Engineer: Our target is a bacterial DUF4911 domain-containing protein, possibly just one domain of it. The site is a mostly helical surface where hydrophobic and aromatic side chains lie among charged ones.

Target sequence: MIHSPPSTSGNHLECLTRKVFRVDRRDIAYFRFTLESYAGMAMVTTLDPGPALVAVLIAPGCEDTVLEVVEALRQEEGLAIDAEKEIHNINKLL

Starting 64-residue minibinder: RIKINFEKIVKKVMDYLESGGDDDDDDLDENIEDVIERLQRRFGSDSPSLQELIEKYKEKKKKK

Predicted starting complex, target first:
């Protein structure tokens, strides 16, 4: 039996994953353009330009690909990227 | 293993500049210059698409 699509809660983005990375300030644009060069995979937003902290909103099913791209940026392009913290425990979707 | 596709990045930056990414008026222009420098090092030689990107960036950065 196939269910109708749920029309619950006004938050239809509950399937999105949000990960936070610390990226050297000079590398933010390269990080962003690289990830966003994959159509519909991820969106990058700067949370704090000081350290810098960037958030990556990841489309469903793209998490492994995003992580592979981040690893390639670290390994092959030499970007200083750290995963700052797991966001799966935060209920606010800023 | 995913390999970084530099032509894809060049195209993304070009699309950004053509779509009017002017509201970044502070940081992004400086960061784009770093992106271009990285792309130049990665190509190792002139690329027609990279050259177009460089010319577009100079045009956007200084409109007079």
């Amino acid at each position: 039996m196939i269910h109708s699509p749920p029309s619950t809660s006004g938050n239809h983005l509950e399937c999105l994953t949000r990960k936070v990375f610390r990226v050297d300030r000079r590398d933010i644009a390269y990080f962003r353009f690289t990830l966003e060069s994959y159509a519909g995979m991820a969106m990058v937003t700067t949370l704090d330009p000081g350290p810098a902290l960037v958030a990556v909103l990841i489309a469903p099913g793209c998490e492994d690909t995003v992580l592979e791209v981040v690893e390639a940026l670290r390994q092959e392009e030499g970007l200083a990227i750290d995963a700052e913290k797991e966001i799966h425990n935060i209920n606010k979707l800023l | 293993r995913i390999k970084i596709n530099f032509e894809k990045i060049v195209k993304k930056v070009m699309d950004y500049l053509e779509s009017g990414g002017d509201d970044d008026d502070d940081d992004l222009d400086e960061n784009i210059e770093d992106v271009i420098e990285r792309l130049q090092r990665r190509f190792g030689s002139d690329s027609p698409s990279l050259q177009e990107l460089i010319e577009k960036y100079k045009e956007k950065k200084k409109k007079k």

Analyst: All the structures and binding outcomes we discuss are computed, not measured.

Engineer: What comes of changing the binder's I to M at position 4, V to Y at 13, N to R at 31 and R to E at 42?

Analyst: That mutant is predicted to bind far worse, so the starting design remains the current lead. The original residues touch target A72, L73, F33, A29 and E77, but the mutant cannot be placed reliably. Reversing the charge that pairs with target E77 may hurt, though no replacement is isolated.

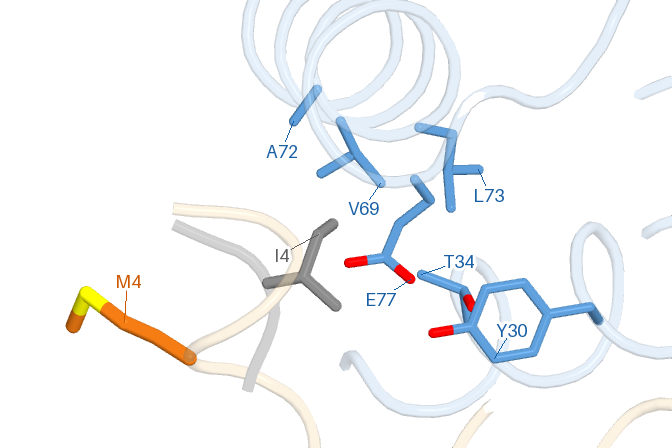
I to M at position 4, overlaid on the earlier pose, with the old side chain gray, the new orange, and target residues including A72 and L73 blue. In every panel, a dashed line is a polar contact in that particular model; the description keeps to bonds found in a majority of the models.

Engineer: And K to S at position 8, K to R at 12 and D to Y at 34?

Analyst: Predicted binding is about the same, and none is kept. Binder R12 adds a salt bridge to target E36, and Y34 settles against target R26. However, binder R38 loses its bridge to target D27, perhaps offsetting the gains.

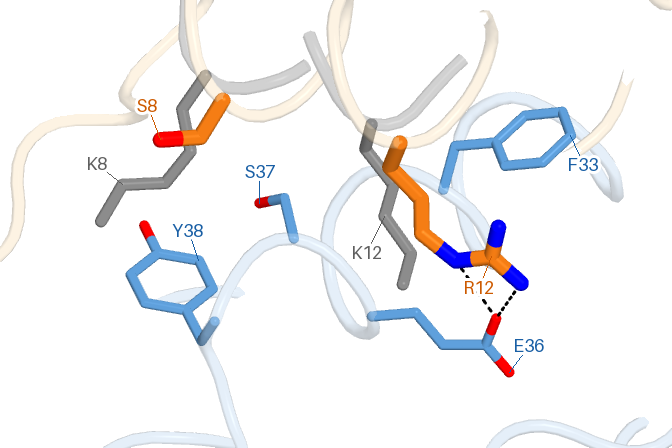
K to R at position 12 and K to S at 8, near target F33, E36 and S37.

Engineer: How about R to S at position 1, K to L at 3, L to I at 28 and I to L at 32?

Analyst: Together they are predicted to strengthen binding, and this becomes the current lead. In the binder's opening loop, S1 gains hydrogen bonds to target E76, while L3 contacts target E68 and forms a backbone hydrogen bond to Y38. Both helix 2 replacements touch target F33. Better anchoring of the loop is a plausible reason.

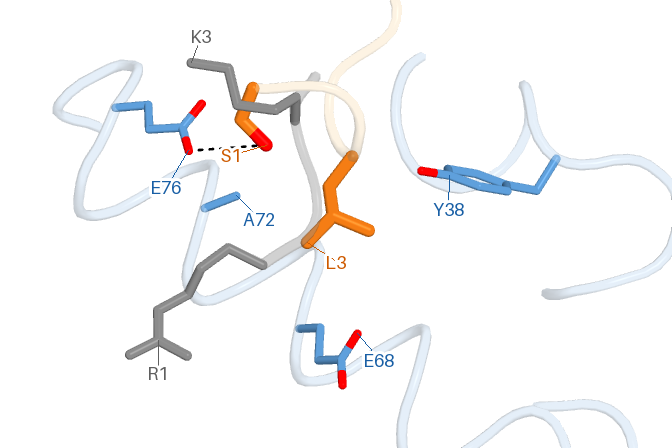
K to L at position 3 and R to S at 1, with target Y38, E68 and E76.

Engineer: What about L to Y at position 3, D to S at 34 and R to K at 38?

Analyst: This mutant is predicted to bind worse and is dropped. Binder Y3 loses the hydrogen bond to target Y38. Lysine at 38 still pairs with target D27 but no longer with E77, suggesting that arginine's broad charged group serves both acids better. Position 34 only grazes the target either way.

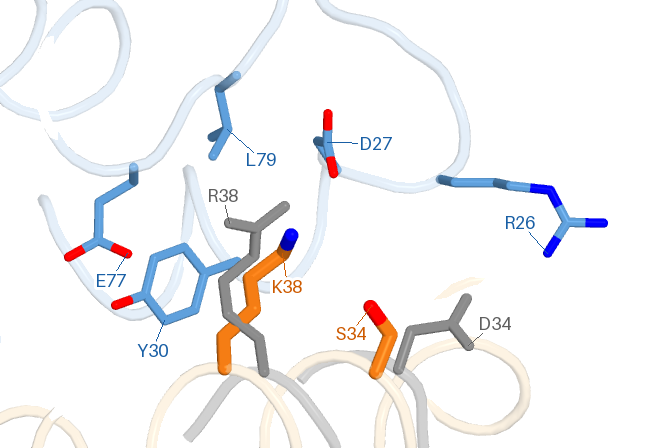
R to K at position 38 and D to S at 34, with target R26, D27 and E77.

Engineer: Suppose we change S to A at position 19, D to E at 46 and K to Q at 64.

Analyst: Binding is predicted to strengthen, so all three join the current lead. These helix 1 and loop positions have no stable contact with the target before or after, so the interface doesn't explain the gain.

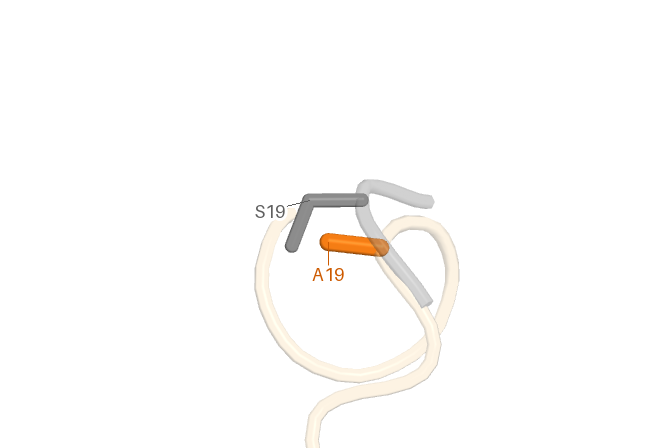
S to A at position 19, with no target residue close enough to draw.

Engineer: What does L to P at position 3 do alone?

Analyst: It is predicted to weaken binding, and leucine stays. The loop loses its backbone hydrogen bond to target Y38 and this position's packing against E68. Proline lacks an amide hydrogen and restricts the backbone, either of which could be responsible.

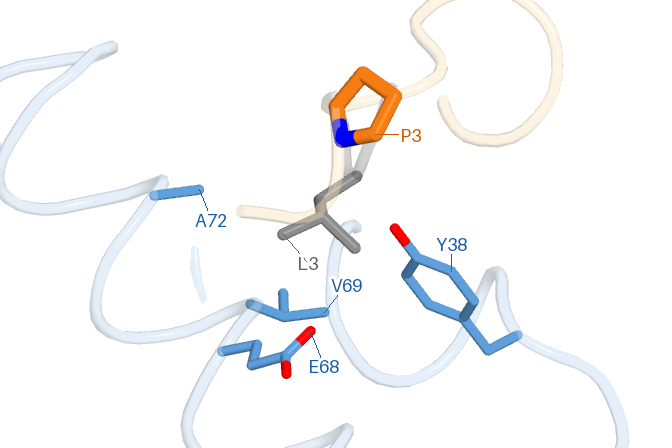
L to P at position 3, beside target Y38 and E68.

Engineer: And K to Y at position 8?

Analyst: The prediction is much weaker binding, so it is discarded. Lysine in helix 1 only brushes target S37, whereas tyrosine rests on E36 and S37 and hydrogen-bonds to the E36 backbone. Meanwhile binder I4 loses target A72 and L73, so the new contacts may come at the expense of more valuable ones.

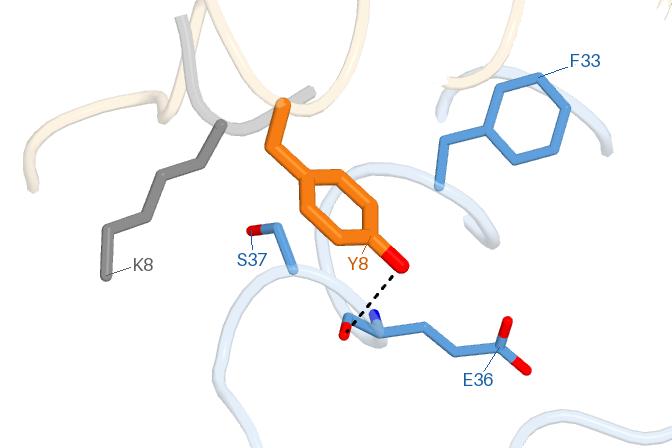
K to Y at position 8, with target F33, E36 and S37.

Engineer: Take I to L at position 2, V to A at 13, I to R at 28 and R to K at 38.

Analyst: That combination is predicted to bind worse, leaving the current lead in place. Lysine at 38 again gives up target E77, and arginine at 28 loses isoleucine's contact with target A29. Either could matter. Binder A13 still reaches target F33, and position 2 has little contact to lose.

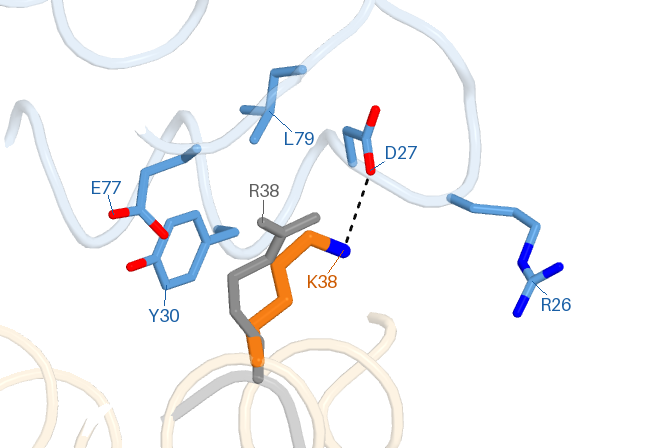
R to K at position 38, among target D27, Y30, E77 and L79.

Engineer: What happens with L to R at position 3, F to T at 6 and V to Y at 13?

Analyst: Predicted binding weakens, and none carries forward. Binder R3 loses the hydrogen bond to target Y38, T6 largely lets go of target E77, and Y13 keeps target F33. The missing loop bond is a suspect, as with tyrosine and proline at 3.

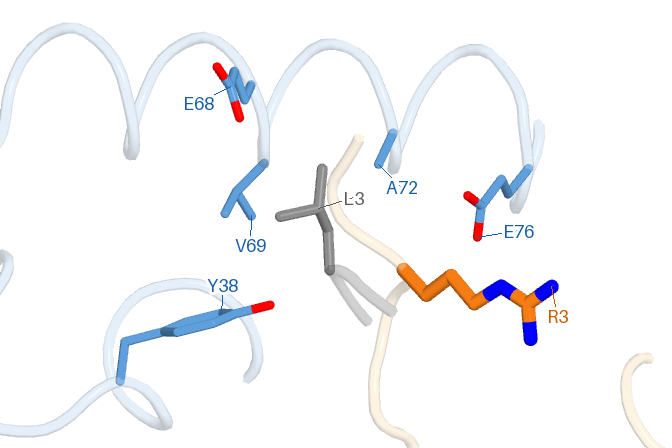
L to R at position 3, near target Y38, E68 and E76.

Engineer: How does L to V at position 32 fare?

Analyst: It leaves predicted binding essentially unchanged, and leucine is retained. The shorter side chain no longer reaches target F33, and binder I28 loses target A29. These helix 2 contacts appear dispensable here.

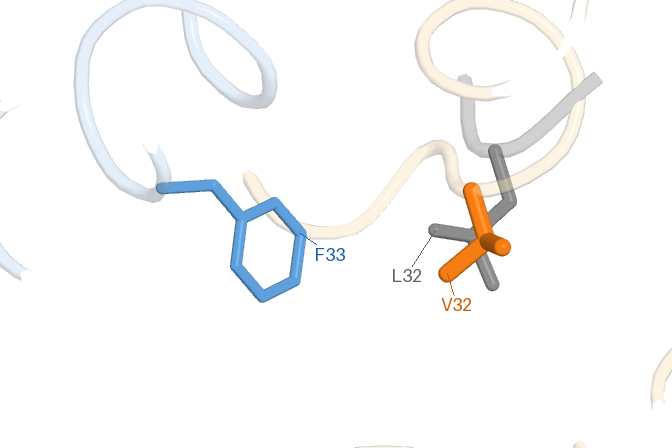
L to V at position 32, with target F33.

Engineer: And I to S at position 4?

Analyst: Serine is predicted to bind worse, so isoleucine stays. Isoleucine lies against target A72, L73 and E77, while small, polar serine holds no lasting contact. Neighboring binder L3 also loses its bond to target Y38, suggesting that this hydrophobic anchor positions the loop.

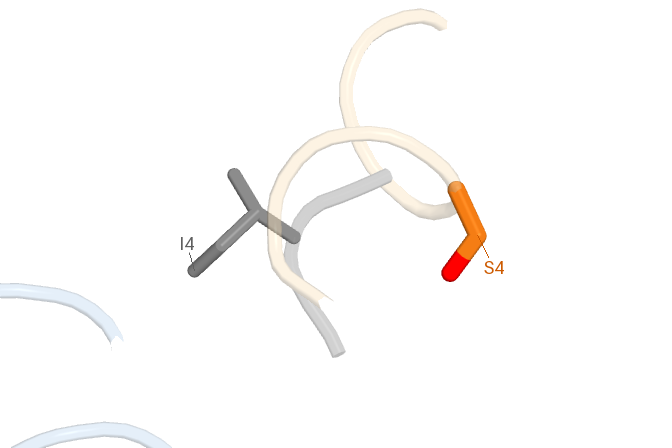
I to S at position 4, with the old binder overlaid on the new pose and no target residue near enough to draw.

Engineer: What about N to G at position 31?

Analyst: Glycine is predicted to strengthen binding and enters the current lead. Asparagine in helix 2 only skims target R25, R26 and A29, and glycine skims just A29. Nearby, binder D25 now pairs with target R32, and binder D27 meets target I28 and hydrogen-bonds to T46. Removing the side chain may let this region sit closer.

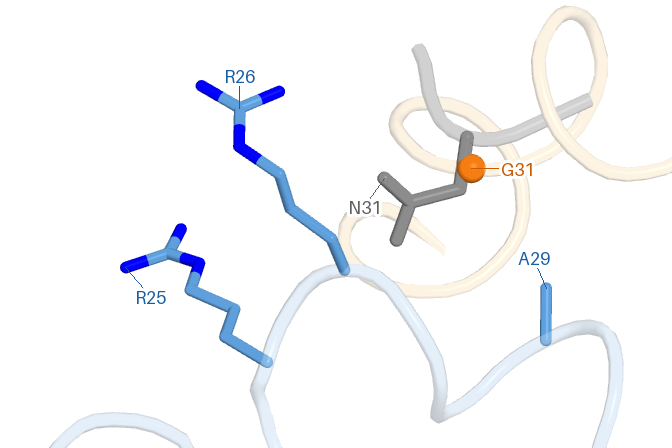
N to G at position 31, facing target R25, R26 and A29.

Engineer: Consider F to P at position 6, K to A at 8 and K to N at 58.

Analyst: This mutant is predicted to bind better and becomes the current lead. Proline gives up phenylalanine's contact with target E77, but binder I4 gains target T34 and binder R42 gains a salt bridge to target E76. Position 8 still just brushes the target, and 58 in helix 3 stays clear. The binder may seat better, though no single replacement can be credited.

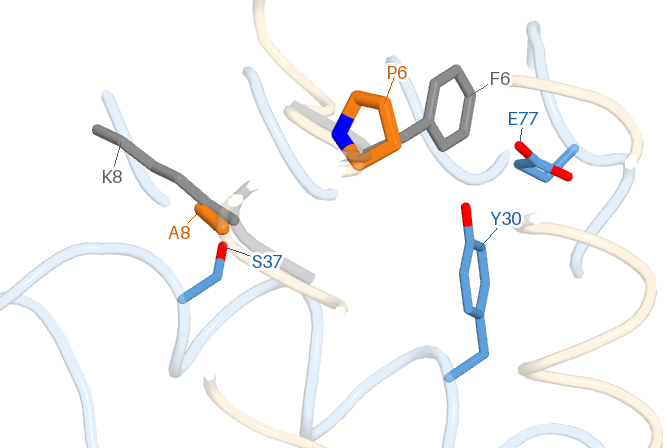
F to P at position 6 and K to A at 8, with target Y30, S37 and E77.

Engineer: What follows from I to S at position 9, D to S at 26 and G to I at 31?

Analyst: They are predicted to weaken binding greatly and are set aside. Binder I9 packs against target Y30 and T34, whereas serine hardly reaches the surface. Position 26 loses a faint contact, and I31 adds bulk with little packing. Lost hydrophobic contact in helix 1 is a likely contributor.

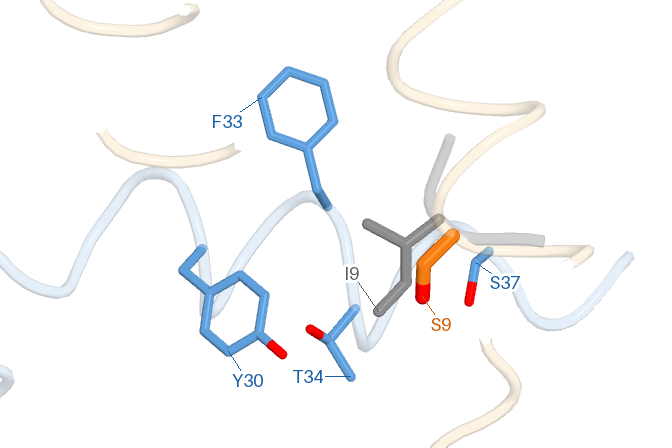
I to S at position 9, with target Y30, F33 and T34.

Engineer: And L to I at position 3, V to L at 13, D to S at 25 and E to A at 30?

Analyst: Predicted binding holds about level, so the current lead stands. Binder I3 preserves the backbone bond to target Y38, and L13 stays on target F33, so similar hydrophobic residues seem tolerated. Removing the acids costs a salt bridge to target R25, but binder D22 gains one to R32.

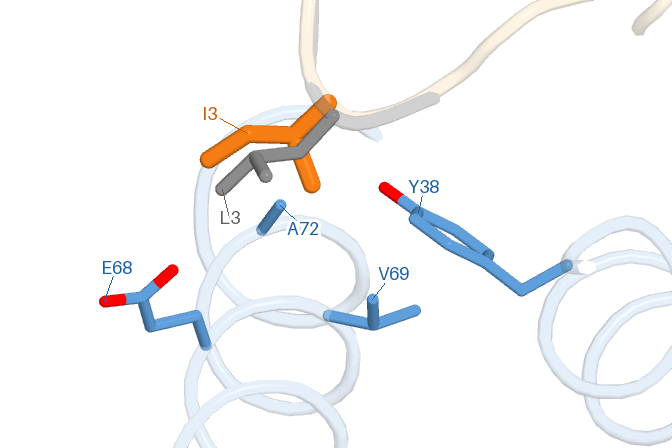
L to I at position 3, beside target Y38, V69 and A72.

Engineer: How about A to L at position 8, D to N at 27 and E to Q at 30?

Analyst: There is no real change in predicted binding, and none is adopted. Binder L8 rests on target S37, N27 trades a hydrogen bond with target T46 for one with the P49 backbone, and Q30 loses the bridge to target R25. Gains and losses may cancel.

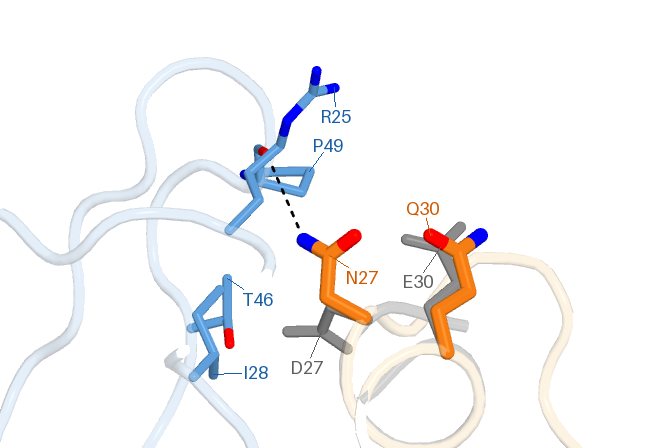
D to N at position 27 and E to Q at 30, with target R25, T46 and P49.

Engineer: What of A to V at position 8, D to E at 25 and E to L at 30?

Analyst: The mutant is predicted to bind much worse and is dropped. Binder V8 meets target S37, E25 pairs with target R32, and L30 swaps the bridge to target R25 for packing on R25 and R26. Yet the opening loop loses a hydrogen bond to target E76 and the packing of binder L3, which may outweigh those additions.

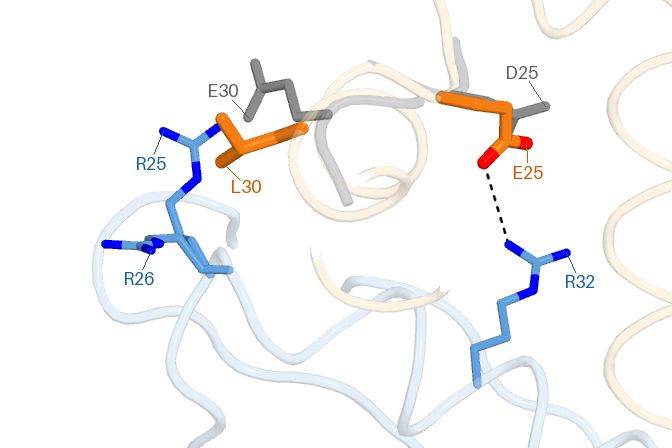
E to L at position 30 and D to E at 25, near target R25, R26 and R32.

Engineer: Suppose we make A to V at position 8, K to Y at 12, D to I at 26 and I to F at 28.

Analyst: Predicted binding weakens sharply, so the current lead is unchanged. All four touch the target, and binder Y12 adds a hydrogen bond to target E36. But binder D27 loses target I28 and T46, and binder E30 loses target R25. The added bulk may displace the start of helix 2.

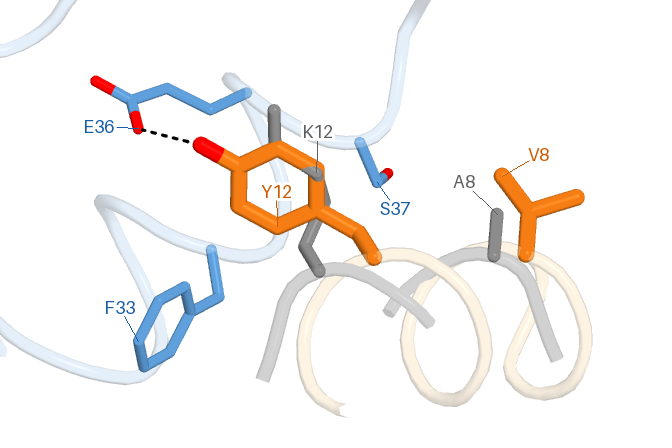
K to Y at position 12 and A to V at 8, with target F33, E36 and S37.

Engineer: And L to E at position 32, D to E at 34 and R to V at 42?

Analyst: These are predicted to bind far worse and aren't kept. Valine forfeits arginine's salt bridges to target E76 and E77, binder E32 loses target F33, and position 34 remains an acid close to target D27. Since valine at 32 loses F33 harmlessly, the missing bridges or the new charge near that aromatic ring seem likelier causes.

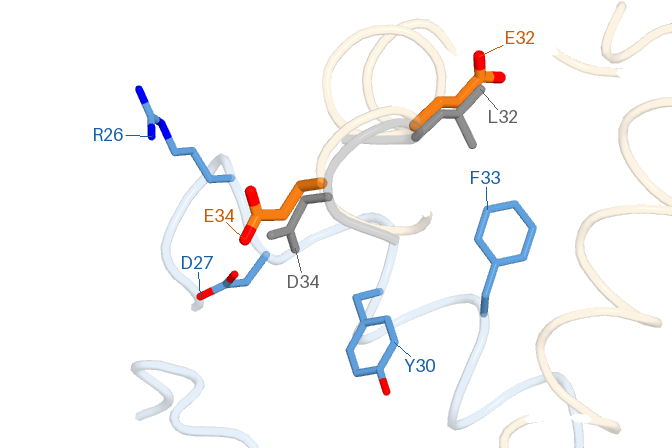
D to E at position 34 and L to E at 32, with target D27, Y30 and F33.

Engineer: Which design comes out best overall?

Analyst: The current lead, which is predicted to bind far better than the start. It carries the new residues S1, L3, P6, A8, A19, I28, G31, L32, E46, N58 and Q64.

Its sequence: SILINPEAIVKKVMDYLEAGGDDDDDDIDEGLEDVIERLQRRFGSESPSLQELIEKYNEKKKKQ

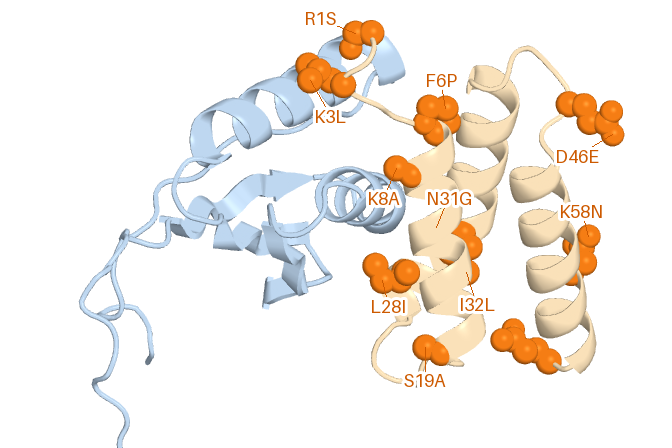
The final complex, with the target pale blue, the binder pale orange and side chains that differ from the start as orange spheres.

Engineer: So what does this target want from a binder?

Analyst: The predictions favor an anchored opening loop: S1 hydrogen-bonding to target E76, leucine or isoleucine at 3 with its backbone bonded to target Y38, and hydrophobic I4 against target T34, A72 and L73. Along the helices, binder I9, V13, Y16, I28, L32 and V35 supply nonpolar surface to cover target A29, Y30, F33 and T34.

They also favor arginines at 38 and 42, facing the target's acidic D27, E76 and E77. Glycine at 31 appears to let the start of helix 2 make its polar contacts. Avoid proline at 3, serine at 4 and tyrosine at 8, each predicted to weaken binding alone. Mutants with serine at 9 or without either arginine also fare worse, though always alongside other replacements. Extra contacts seem to offer little when they dislodge the existing anchors.